# Reading a nanobody interface with a Bacteriovoracales endonuclease

The starting design is a nanobody modelled against a helix and neighboring strands of a Bacteriovoracales endonuclease, whose sequence here may be a single domain.

Target: MNWYVYVILTTKGKLYTGISTDPERRFVEHLCDSKKGAKYFRTDSPVMIVHLEEFETMSEALKREIAIKKWPASKKRGLIPPEIN

Starting nanobody: QVQLVESGGGLVQAGGSLRLSCAASGFTVSSYMMWWYRQAPGKEREWVAAISRGDGRTWYADSVKGRFTISRDNAKNTVYLQMNSLKPEDTAVYYCNVLIYGLGSPSTNYWGQGTQVTVSA

Folding the sequences together gives this model.
């Protein structure tokens, strides 16, 4: 079972970082949860996954998540595809 | 050489139907989650529908639920969006999208060039 680090671009231009064993399903759950389950996304809807990295272990994914959360905002913004900006 | 080519757009009256196609090359459509997005003039690109890799579960934006159906033909390596009961609000360029990733590699989003759908009142 593989683990993933993912970064989601939101409508307000924010970048949300998380880990999951099924990040694309988590993404559609955030969108389809109607307003009651995903508090962060109630006021700032997800647009797309802009970054996904696959790891064999949860520990590797957690270390990477921590590293990405420490990136300067300019480095994180580099994840956004030019087609969307 | 990942490539996505959308087709099937056009001009249709409200209440009508269209089927969009997304022909894929350079990867197997059943191996990745496939997405439809749309972008209306002056608006941001928004998610419409998705189909999961493997088992083919589907999800829809609330605005299209019950009217649109995403599907996949693995033999043709093609994803479809069947759009019924079309409304003027559905007018947009429709884009097919895939996020390609692998173990230890950064991911890449690929987009087609889009196909225009115009729904007249």
């Amino acid at each position: 079972m593989n683990w993933y680090v993912y970064v989601i671009l939101t409508t307000k231009g924010k970048l949300y970082t998380g880990i999951s064993t099924d990040p694309e399903r988590r993404f559609v759950e955030h969108l389809c949860d109607s307003k009651k389950g995903a508090k962060y996304f109630r006021t700032d809807s997800p647009v797309m996954i802009v970054h996904l990295e696959e790891f064999e272990t949860m520990s590797e994914a957690l270390k990477r998540e921590i590293a990405i959360k420490k990136w300067p905002a300019s480095k994180k913004r580099g994840l956004i595809p030019p087609e969307i900006n | 050489q990942v490539q996505l080519v959308e087709s099937g757009g056009g001009l249709v009256q409200a209440g009508g139907s269209l089927r969009l196609s997304c022909a894929a090359s350079g990867f197997t459509v059943s191996s990745y989650m496939m997405w439809w997005y749309r972008q209306a003039p002056g608006k941001e690109r928004e998610w419409v529908a998705a189909i999961s890799r493997g088992d083919g579960r589907t999800w829809y934006a609330d605005s299209v639920k019950g009217r649109f159906t995403i599907s996949r033909d693995n033999a043709k390596n093609t994803v479809y969006l069947q759009m019924n009961s079309l409304k003027p609000e559905d007018t947009a360029v429709y884009y097919c999208n895939v996020l390609i990733y692998g173990l230890g590699s950064p991911s890449t989003n690929y987009w087609g060039q889009g196909t225009q759908v115009t729904v007249s009142a």

Numbering is sequential along each chain, without an antibody scheme. The binder's Met33, Trp35, Trp47 and Trp59 cover the target helix from Glu24 to Cys32. Its CDR3 loop follows the target strand around Ile49 and Leu52, while framework residues reach the target's Met48 and Ile84.

All structures and binding outcomes here are computed predictions, and none has been measured. Every mutation is in the binder, and each variant is compared with the baseline, the best design so far.

## 1. L103G

Leu103 lies against the target's Glu54, Phe55 and Glu56, and its backbone hydrogen-bonds to Glu54. How does L103G alter the interaction?

Predicted binding is about the same, so the baseline stays. Glycine keeps no steady contact, suggesting that this loop position contributes little here.

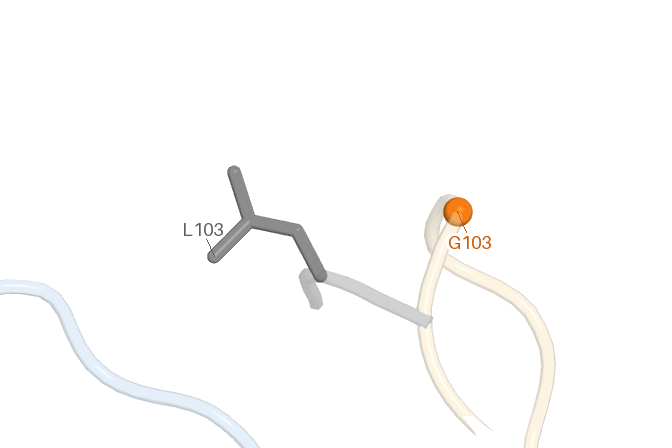
L103G has no target residue near enough to draw; close-ups show old side chains in gray, new ones in orange and target residues in blue. In every panel, a dashed line is a polar contact in that particular model; the text goes by what most predictions agree on, which may be fewer bonds.

## 2. M33Y, Y101V, S107D

Met33 touches the target's Glu24 and Val28, Tyr101 its Tyr4 and Leu52, and Ser107 hydrogen-bonds to its Leu52 backbone. Would this variant bind better or worse?

Worse, by prediction. Tyr33 adds contact with the target's Arg25 and Val101 keeps both partners, but Asp107 loses the hydrogen bond and sits near the target's Glu83. Repulsion between these acids may contribute.

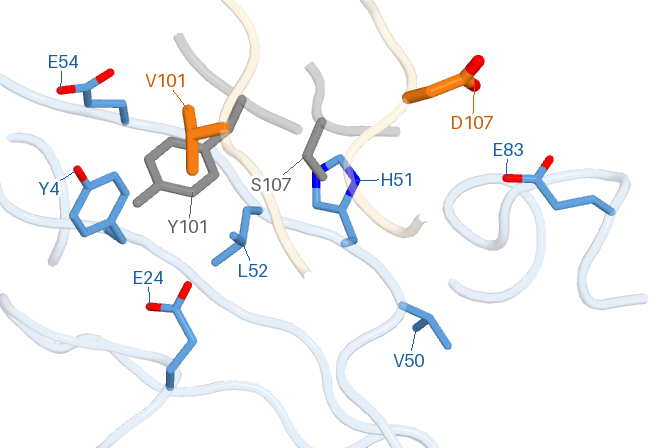
Y101V and S107D, with target residues including Tyr4, Leu52 and Glu83.

## 3. A50F, R53F, W59I, Y101F

Ala50 grazes the target's Val28, Arg53 has no steady partner, Trp59 covers its Arg25, Val28 and Cys32, and Tyr101 meets its Tyr4 and Leu52. Do these mutations enhance binding?

No, predicted binding falls. Phe50 and Phe53 reach the target's Glu24 and Phe101 keeps its partners, but Ile59 retains only the target's Val28. The new rings may not repay the lost helix coverage.

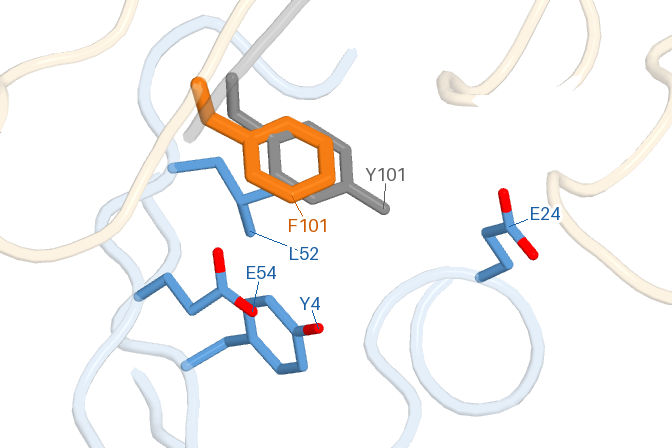
Y101F, with target Tyr4, Glu24, Leu52 and Glu54.

## 4. M33F, R57Y, Y101F

Met33 contacts the target's Glu24 and Val28, Arg57 sits near its like-charged Arg25, and Tyr101 rests on its Tyr4 and Leu52. Would this variant bind more weakly or more strongly?

More strongly, the prediction says, and it becomes the baseline. Phe33 lies against the target's Glu24 and Arg25, Tyr57 only brushes Arg25, and Phe101 keeps its partners. The binder's Trp35 gains a hydrogen bond to Glu24. That bond and relief of repulsion are plausible causes, though no mutation is isolated.

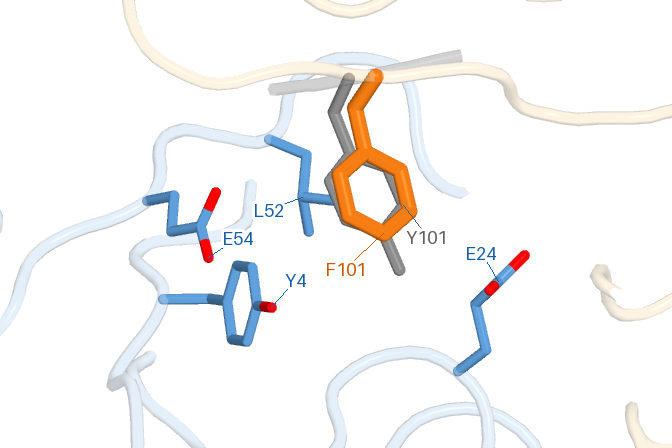
Y101F, beside target Tyr4, Glu24, Leu52 and Glu54.

## 5. F33S, D55S, F101Y

Phe33 touches the target's Glu24 and Arg25, Asp55 forms a salt bridge with that Arg25, and Phe101 contacts its Tyr4 and Leu52. Is this variant worse at binding?

No, the two are predicted to be comparable, and the baseline stays. Ser33 hydrogen-bonds to the target's Glu24 and Tyr101 reaches its Glu54, while Ser55 loses the salt bridge. Gains and losses may cancel.

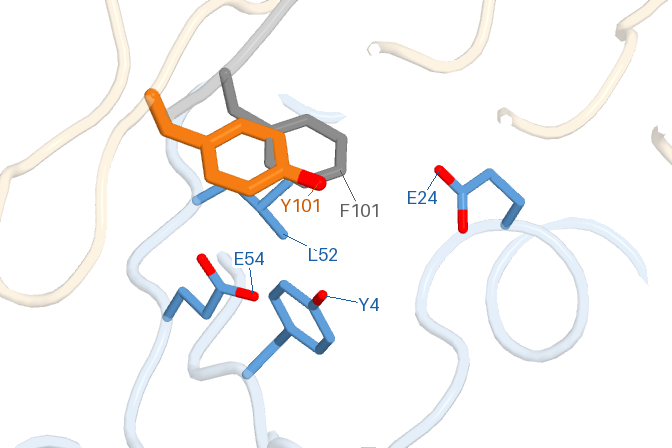
F101Y, with target Tyr4, Glu24, Leu52 and Glu54.

## 6. F33S, R53A, D55S, F101Y

This variant repeats the previous mutations and also replaces Arg53, which in the baseline forms salt bridges with the target's Asp22 and Glu24. Is the combination worth making?

Probably not: predicted binding drops sharply, and no reliable pose emerges. Only R53A separates it from the previous variant, suggesting that this acidic patch needs the arginine's long, positive side chain.

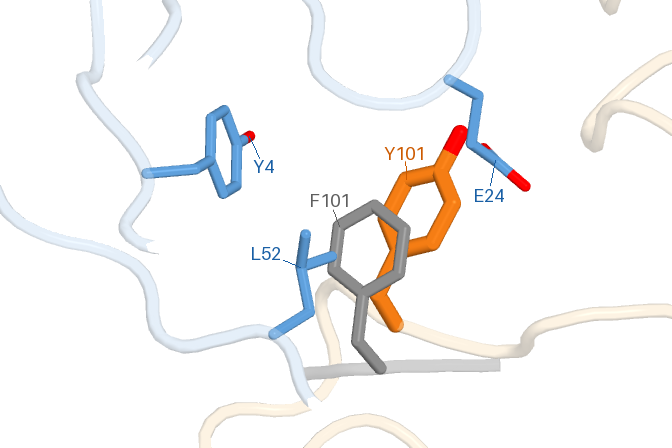
F101Y, overlaid on the baseline pose with target Tyr4, Glu24 and Leu52.

## 7. F33P

Phe33 rests against the target's Glu24 and Arg25. What does F33P do to the interaction?

The predicted interaction is greatly diminished. Pro33 touches only Glu24, and the binder's Trp35 loses its hydrogen bond to that residue. Proline has no donor to offer in exchange and may also distort the local backbone.

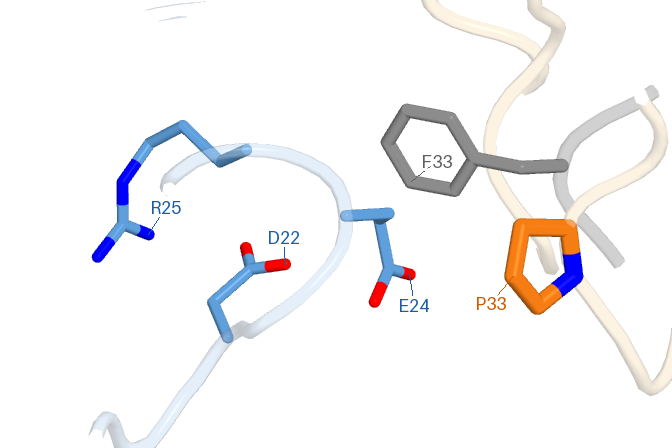
F33P, with target Asp22, Glu24 and Arg25.

## 8. F33N, W35F, F101M, N109I

Phe33 and Trp35 contact the target helix, with Trp35 hydrogen-bonding to its Glu24. Phe101 meets the target's Tyr4 and Leu52, and Asn109 hydrogen-bonds to its Ile49 backbone. Would this variant bind better or worse?

Far worse, by prediction, with no dependable pose. Neither Phe35 nor Ile109 can make a side-chain hydrogen bond, which may matter, but the four effects cannot be separated.

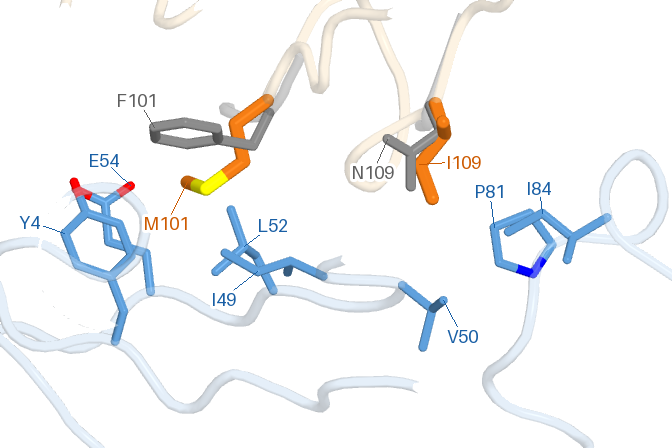
N109I and F101M, with target residues including Tyr4, Ile49 and Leu52.

## 9. F33S

Phe33 still lies on the target's Glu24 and Arg25. Does F33S alone enhance binding?

Yes, predicted binding improves, and this becomes the baseline. Ser33 hydrogen-bonds to the target's Glu24, while the binder's Trp35 loses its bond there. The pose shifts, bringing Trp35 onto the target's Ile49 and Trp47 onto its Phe27 and Val28. A small donor probably satisfies the carboxylate while letting the tryptophans settle on hydrophobic surface.

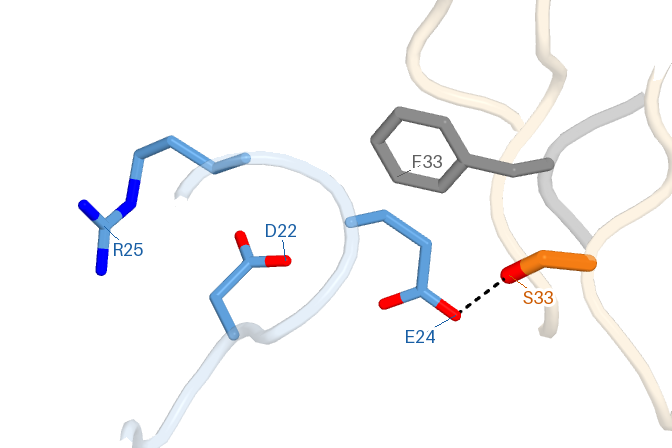
F33S, with target Asp22, Glu24 and Arg25.

## 10. F101Y

Phe101 contacts the target's Tyr4 and Leu52. Would F101Y bind more weakly or more strongly?

More weakly, according to the prediction. Tyr101 adds contact with the target's Glu54, but the binder loses hydrogen bonds from Tyr37 to the target's Val47 backbone and from Ser107 to its His51. Accommodating the hydroxyl may cost more than it returns in this setting.

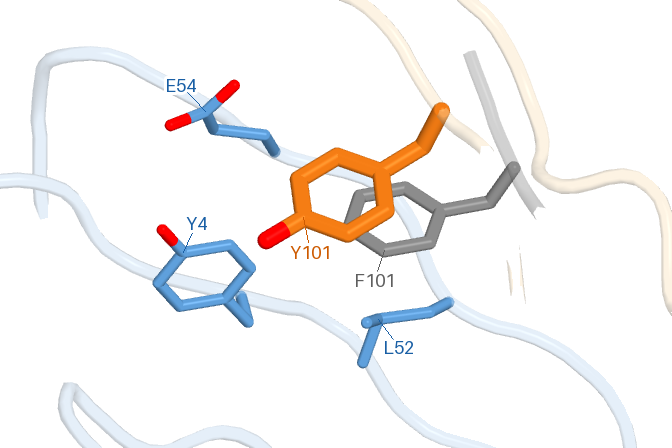
F101Y, with target Tyr4, Leu52 and Glu54.

## 11. S31R, Y32R, R53A, G54S

Ser31, Tyr32 and Gly54 have no steady partners. Arg53 hydrogen-bonds to the target's Tyr4 and forms a salt bridge with its Glu24. Is this variant worse at binding?

Yes, it is predicted to be much worse, and its placement is uncertain. Losing Arg53 is the likeliest cause, given variant 6, and arginines added elsewhere do not rescue the design.

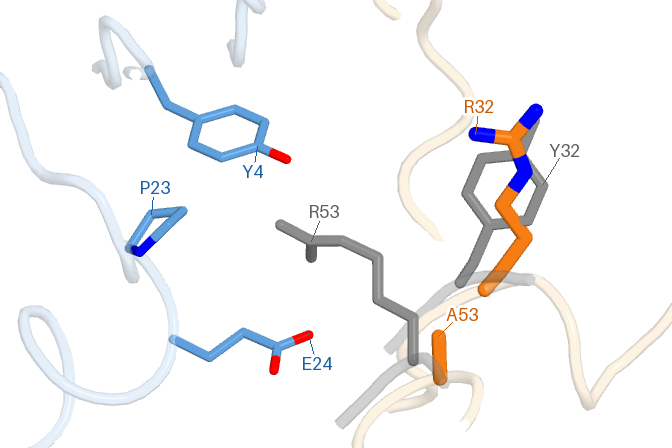
R53A and Y32R, with target Tyr4, Pro23 and Glu24.

## 12. S33A, W35D, N109D

Ser33 hydrogen-bonds to the target's Glu24, Trp35 covers its Glu24, Phe27 and Ile49, and Asn109 bonds to its Ile49 and Ile84 backbones. Are these mutations worthwhile?

Probably not: a steep loss of binding is predicted, without a trustworthy pose. Together they remove donors and a large ring and bring negative charge toward an already acidic surface, any of which could hurt.

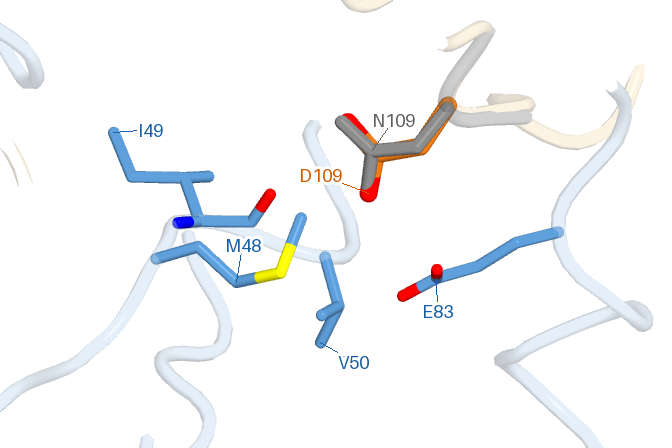
N109D, overlaid on the baseline pose with target Met48, Ile49, Val50 and Glu83.

## 13. L103I

In this baseline, Leu103 has no steady target contact. How does L103I change the interaction?

The predicted interaction is diminished. Ile103 just grazes the target's Glu54, while the binder's Asn109 and Trp111 lose backbone hydrogen bonds with the target's Ile84. Branching near the backbone might reshape CDR3, but local contacts do not explain the loss.

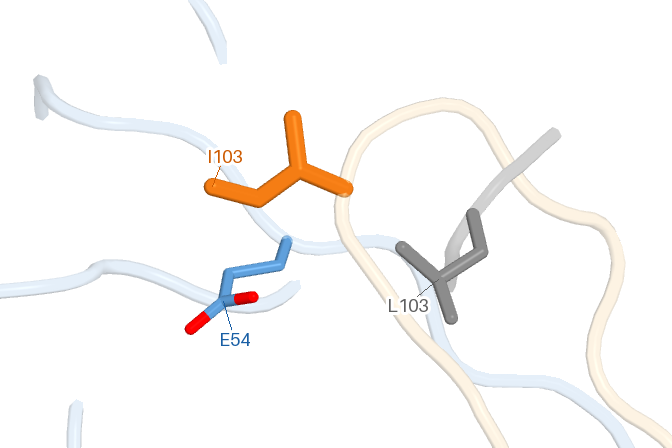
L103I, with target Glu54.

## 14. R53Q, N97W, N109D

Arg53 engages the target's Tyr4 and Glu24, Asn97 brushes its Met48, and Asn109 bonds to its Ile49 and Ile84 backbones. Would this variant bind better or worse?

Much worse, by prediction, and no convincing pose is found. Glutamine cannot form the salt bridge, tryptophan may crowd the interface, and aspartate lacks asparagine's donor. Their shares are unknown.

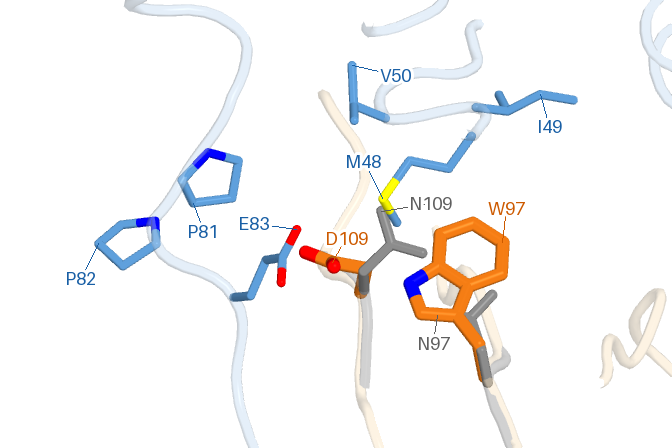
N109D and N97W, overlaid on the baseline pose with target residues including Met48, Ile49 and Glu83.

## 15. S30D, Y57R, F101Y, S105R

Ser30, Tyr57 and Ser105 have no steady partners, and Phe101 touches the target's Tyr4 and Leu52. Does this variant enhance binding?

Yes, a gain is predicted, and all four mutations enter the baseline. Arg57 forms a salt bridge with the target's Asp22, whereas in the starting design it lay near the target's Arg25. The binder's Tyr101 and Leu103 engage the target's Glu54, while Asp30 and Arg105 make no steady contact. Since F101Y alone was unfavorable, the salt bridge is an attractive explanation, though it is not tested separately.

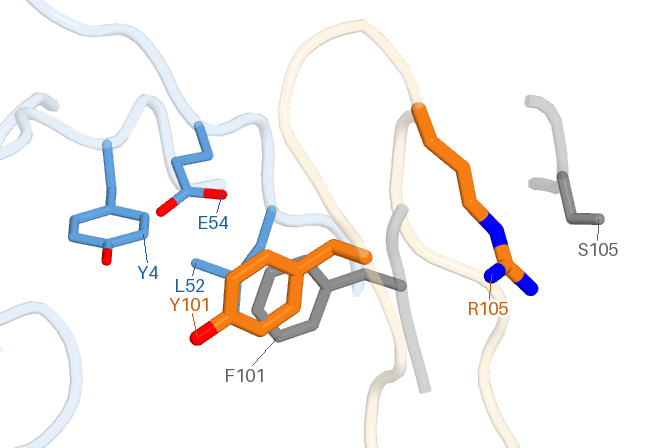
F101Y and S105R, with target Tyr4, Leu52 and Glu54.

## 16. R53V, I100L, Y101F, T108Q

Arg53 engages the target's Tyr4 and Glu24, and Tyr101 its Tyr4, Leu52 and Glu54. Ile100 and Thr108 lack steady contacts. Would this variant bind more weakly or more strongly?

Far more weakly, the prediction says. Val53, Leu100 and Gln108 have no steady partners, and the binder's Phe101 and Leu103 let go of the target's Glu54. Losing Arg53 is again the leading suspect.

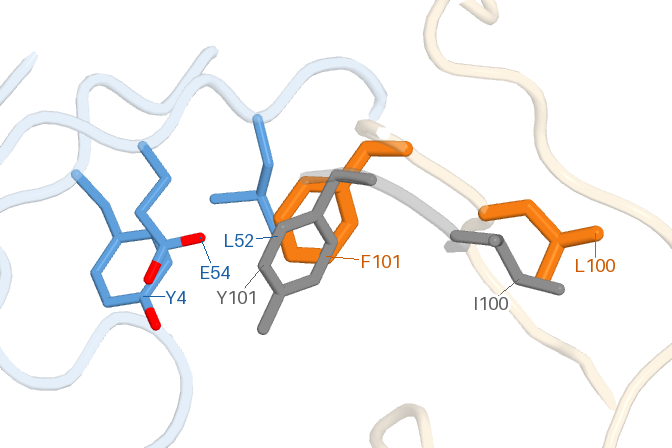
Y101F and I100L, with target Tyr4, Leu52 and Glu54.

## 17. S33H, R57V, L99Y, P106L

Ser33 bonds to the target's Glu24 and Arg57 pairs with its Asp22. Leu99 lies along the target strand from Ile49 to Leu52, and Pro106 touches its Glu53. Is this variant worse at binding?

Yes, far worse by prediction, with no reliable pose. Valine cannot keep the salt bridge, and larger residues at 33 and 99 may crowd the interface, but no single cause is established.

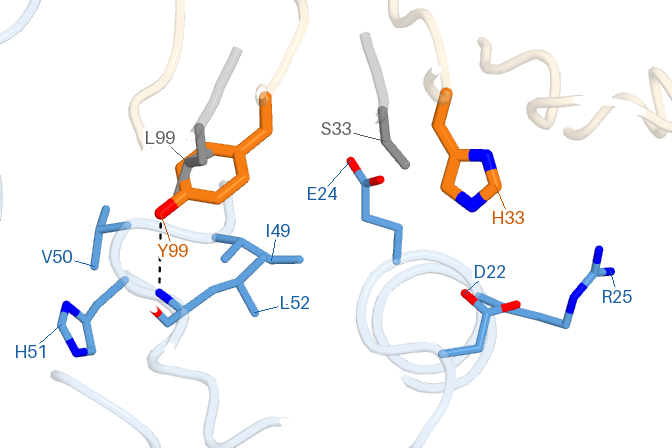
L99Y and S33H, with target residues including Glu24, Ile49 and Leu52.

## 18. R53L

Arg53 hydrogen-bonds to the target's Tyr4 and pairs with its Glu24. Is R53L worth making?

Probably not, as predicted binding falls sharply. Leu53 only skims Glu24, and the binder's CDR3 loses contacts with the target's Glu54 and Phe55. This lone mutation suggests that hydrophobic bulk cannot replace arginine's charge, reach and hydrogen bonding.

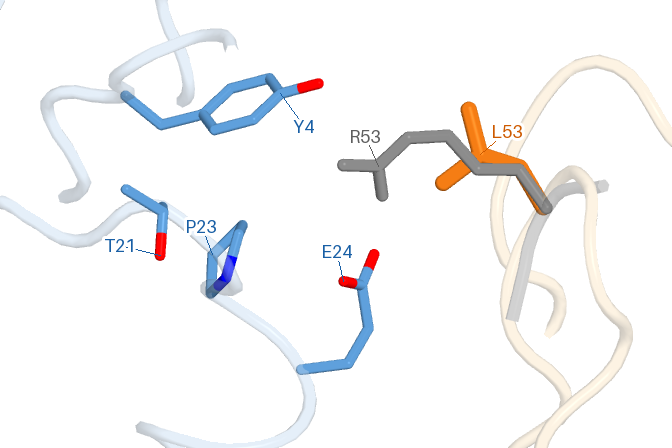
R53L, with target Tyr4, Thr21, Pro23 and Glu24.

## 19. G102S, P106F, S107Y, N109F

Gly102 brushes the target's Glu54, Pro106 touches its Glu53, Ser107 hydrogen-bonds to its Leu52, and Asn109 rests on its Pro81. How do these mutations alter the interaction?

The predicted interaction is diminished. Ser102 has no steady partner, but the rings all gain contacts, with Tyr107 reaching the target's Tyr4 and Glu54. Meanwhile the binder's Tyr101 leaves the target's Tyr4 and Leu52, and Leu99 leaves Leu52 too. The added bulk seems to displace useful packing.

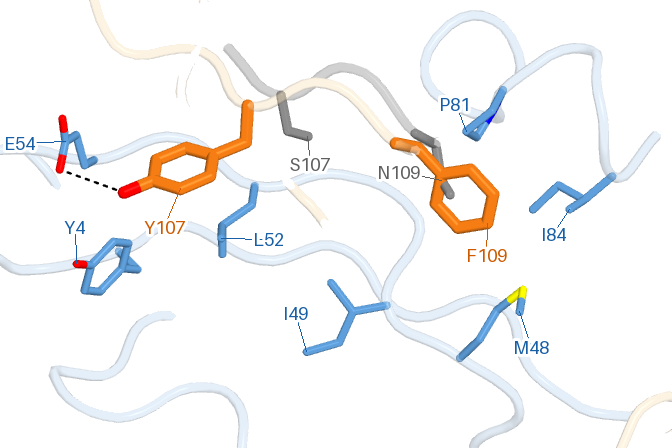
S107Y and N109F, with target residues including Tyr4, Met48, Leu52 and Glu54.

## What this target wants

The best design is variant 15, predicted to bind far better than the start and with a confidently modelled interface. Its net mutations are S30D, M33S and S105R, since positions 57 and 101 return to their original residues.

Final nanobody: QVQLVESGGGLVQAGGSLRLSCAASGFTVDSYSMWWYRQAPGKEREWVAAISRGDGRTWYADSVKGRFTISRDNAKNTVYLQMNSLKPEDTAVYYCNVLIYGLGRPSTNYWGQGTQVTVSA

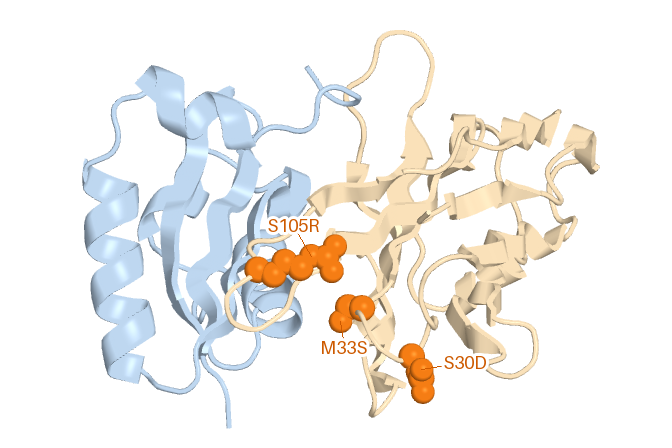
The final complex, with the target pale blue, the binder pale orange and side chains that differ from the start as orange spheres.

The predictions favor polar partners for the target's acidic patch: a small donor, serine, at binder position 33 and arginine at 53, both engaging the target's Glu24. Arg53 has the clearest support, since every variant replacing it fares worse. Arg57 also appears useful when it can reach the target's Asp22.

Around these, the favored design keeps Trp35, Trp47 and Trp59 on the target helix, Leu99 along its strand, and an aromatic residue at 101 against its Tyr4 and Leu52. Whether phenylalanine or tyrosine suits 101 seems to depend on the other mutations. Compact Ser107 bonds to the target's Leu52 backbone, and the binder's Tyr37, Arg45 and Trp111 cover the region around the target's Met48 and Ile84.

The predictions disfavor losing Arg53, proline at 33 and isoleucine at 103. With less certainty, because the mutations come in groups, they also argue against acidic residues at 35, 107 or 109 and against crowding CDR3 with rings that displace existing contacts.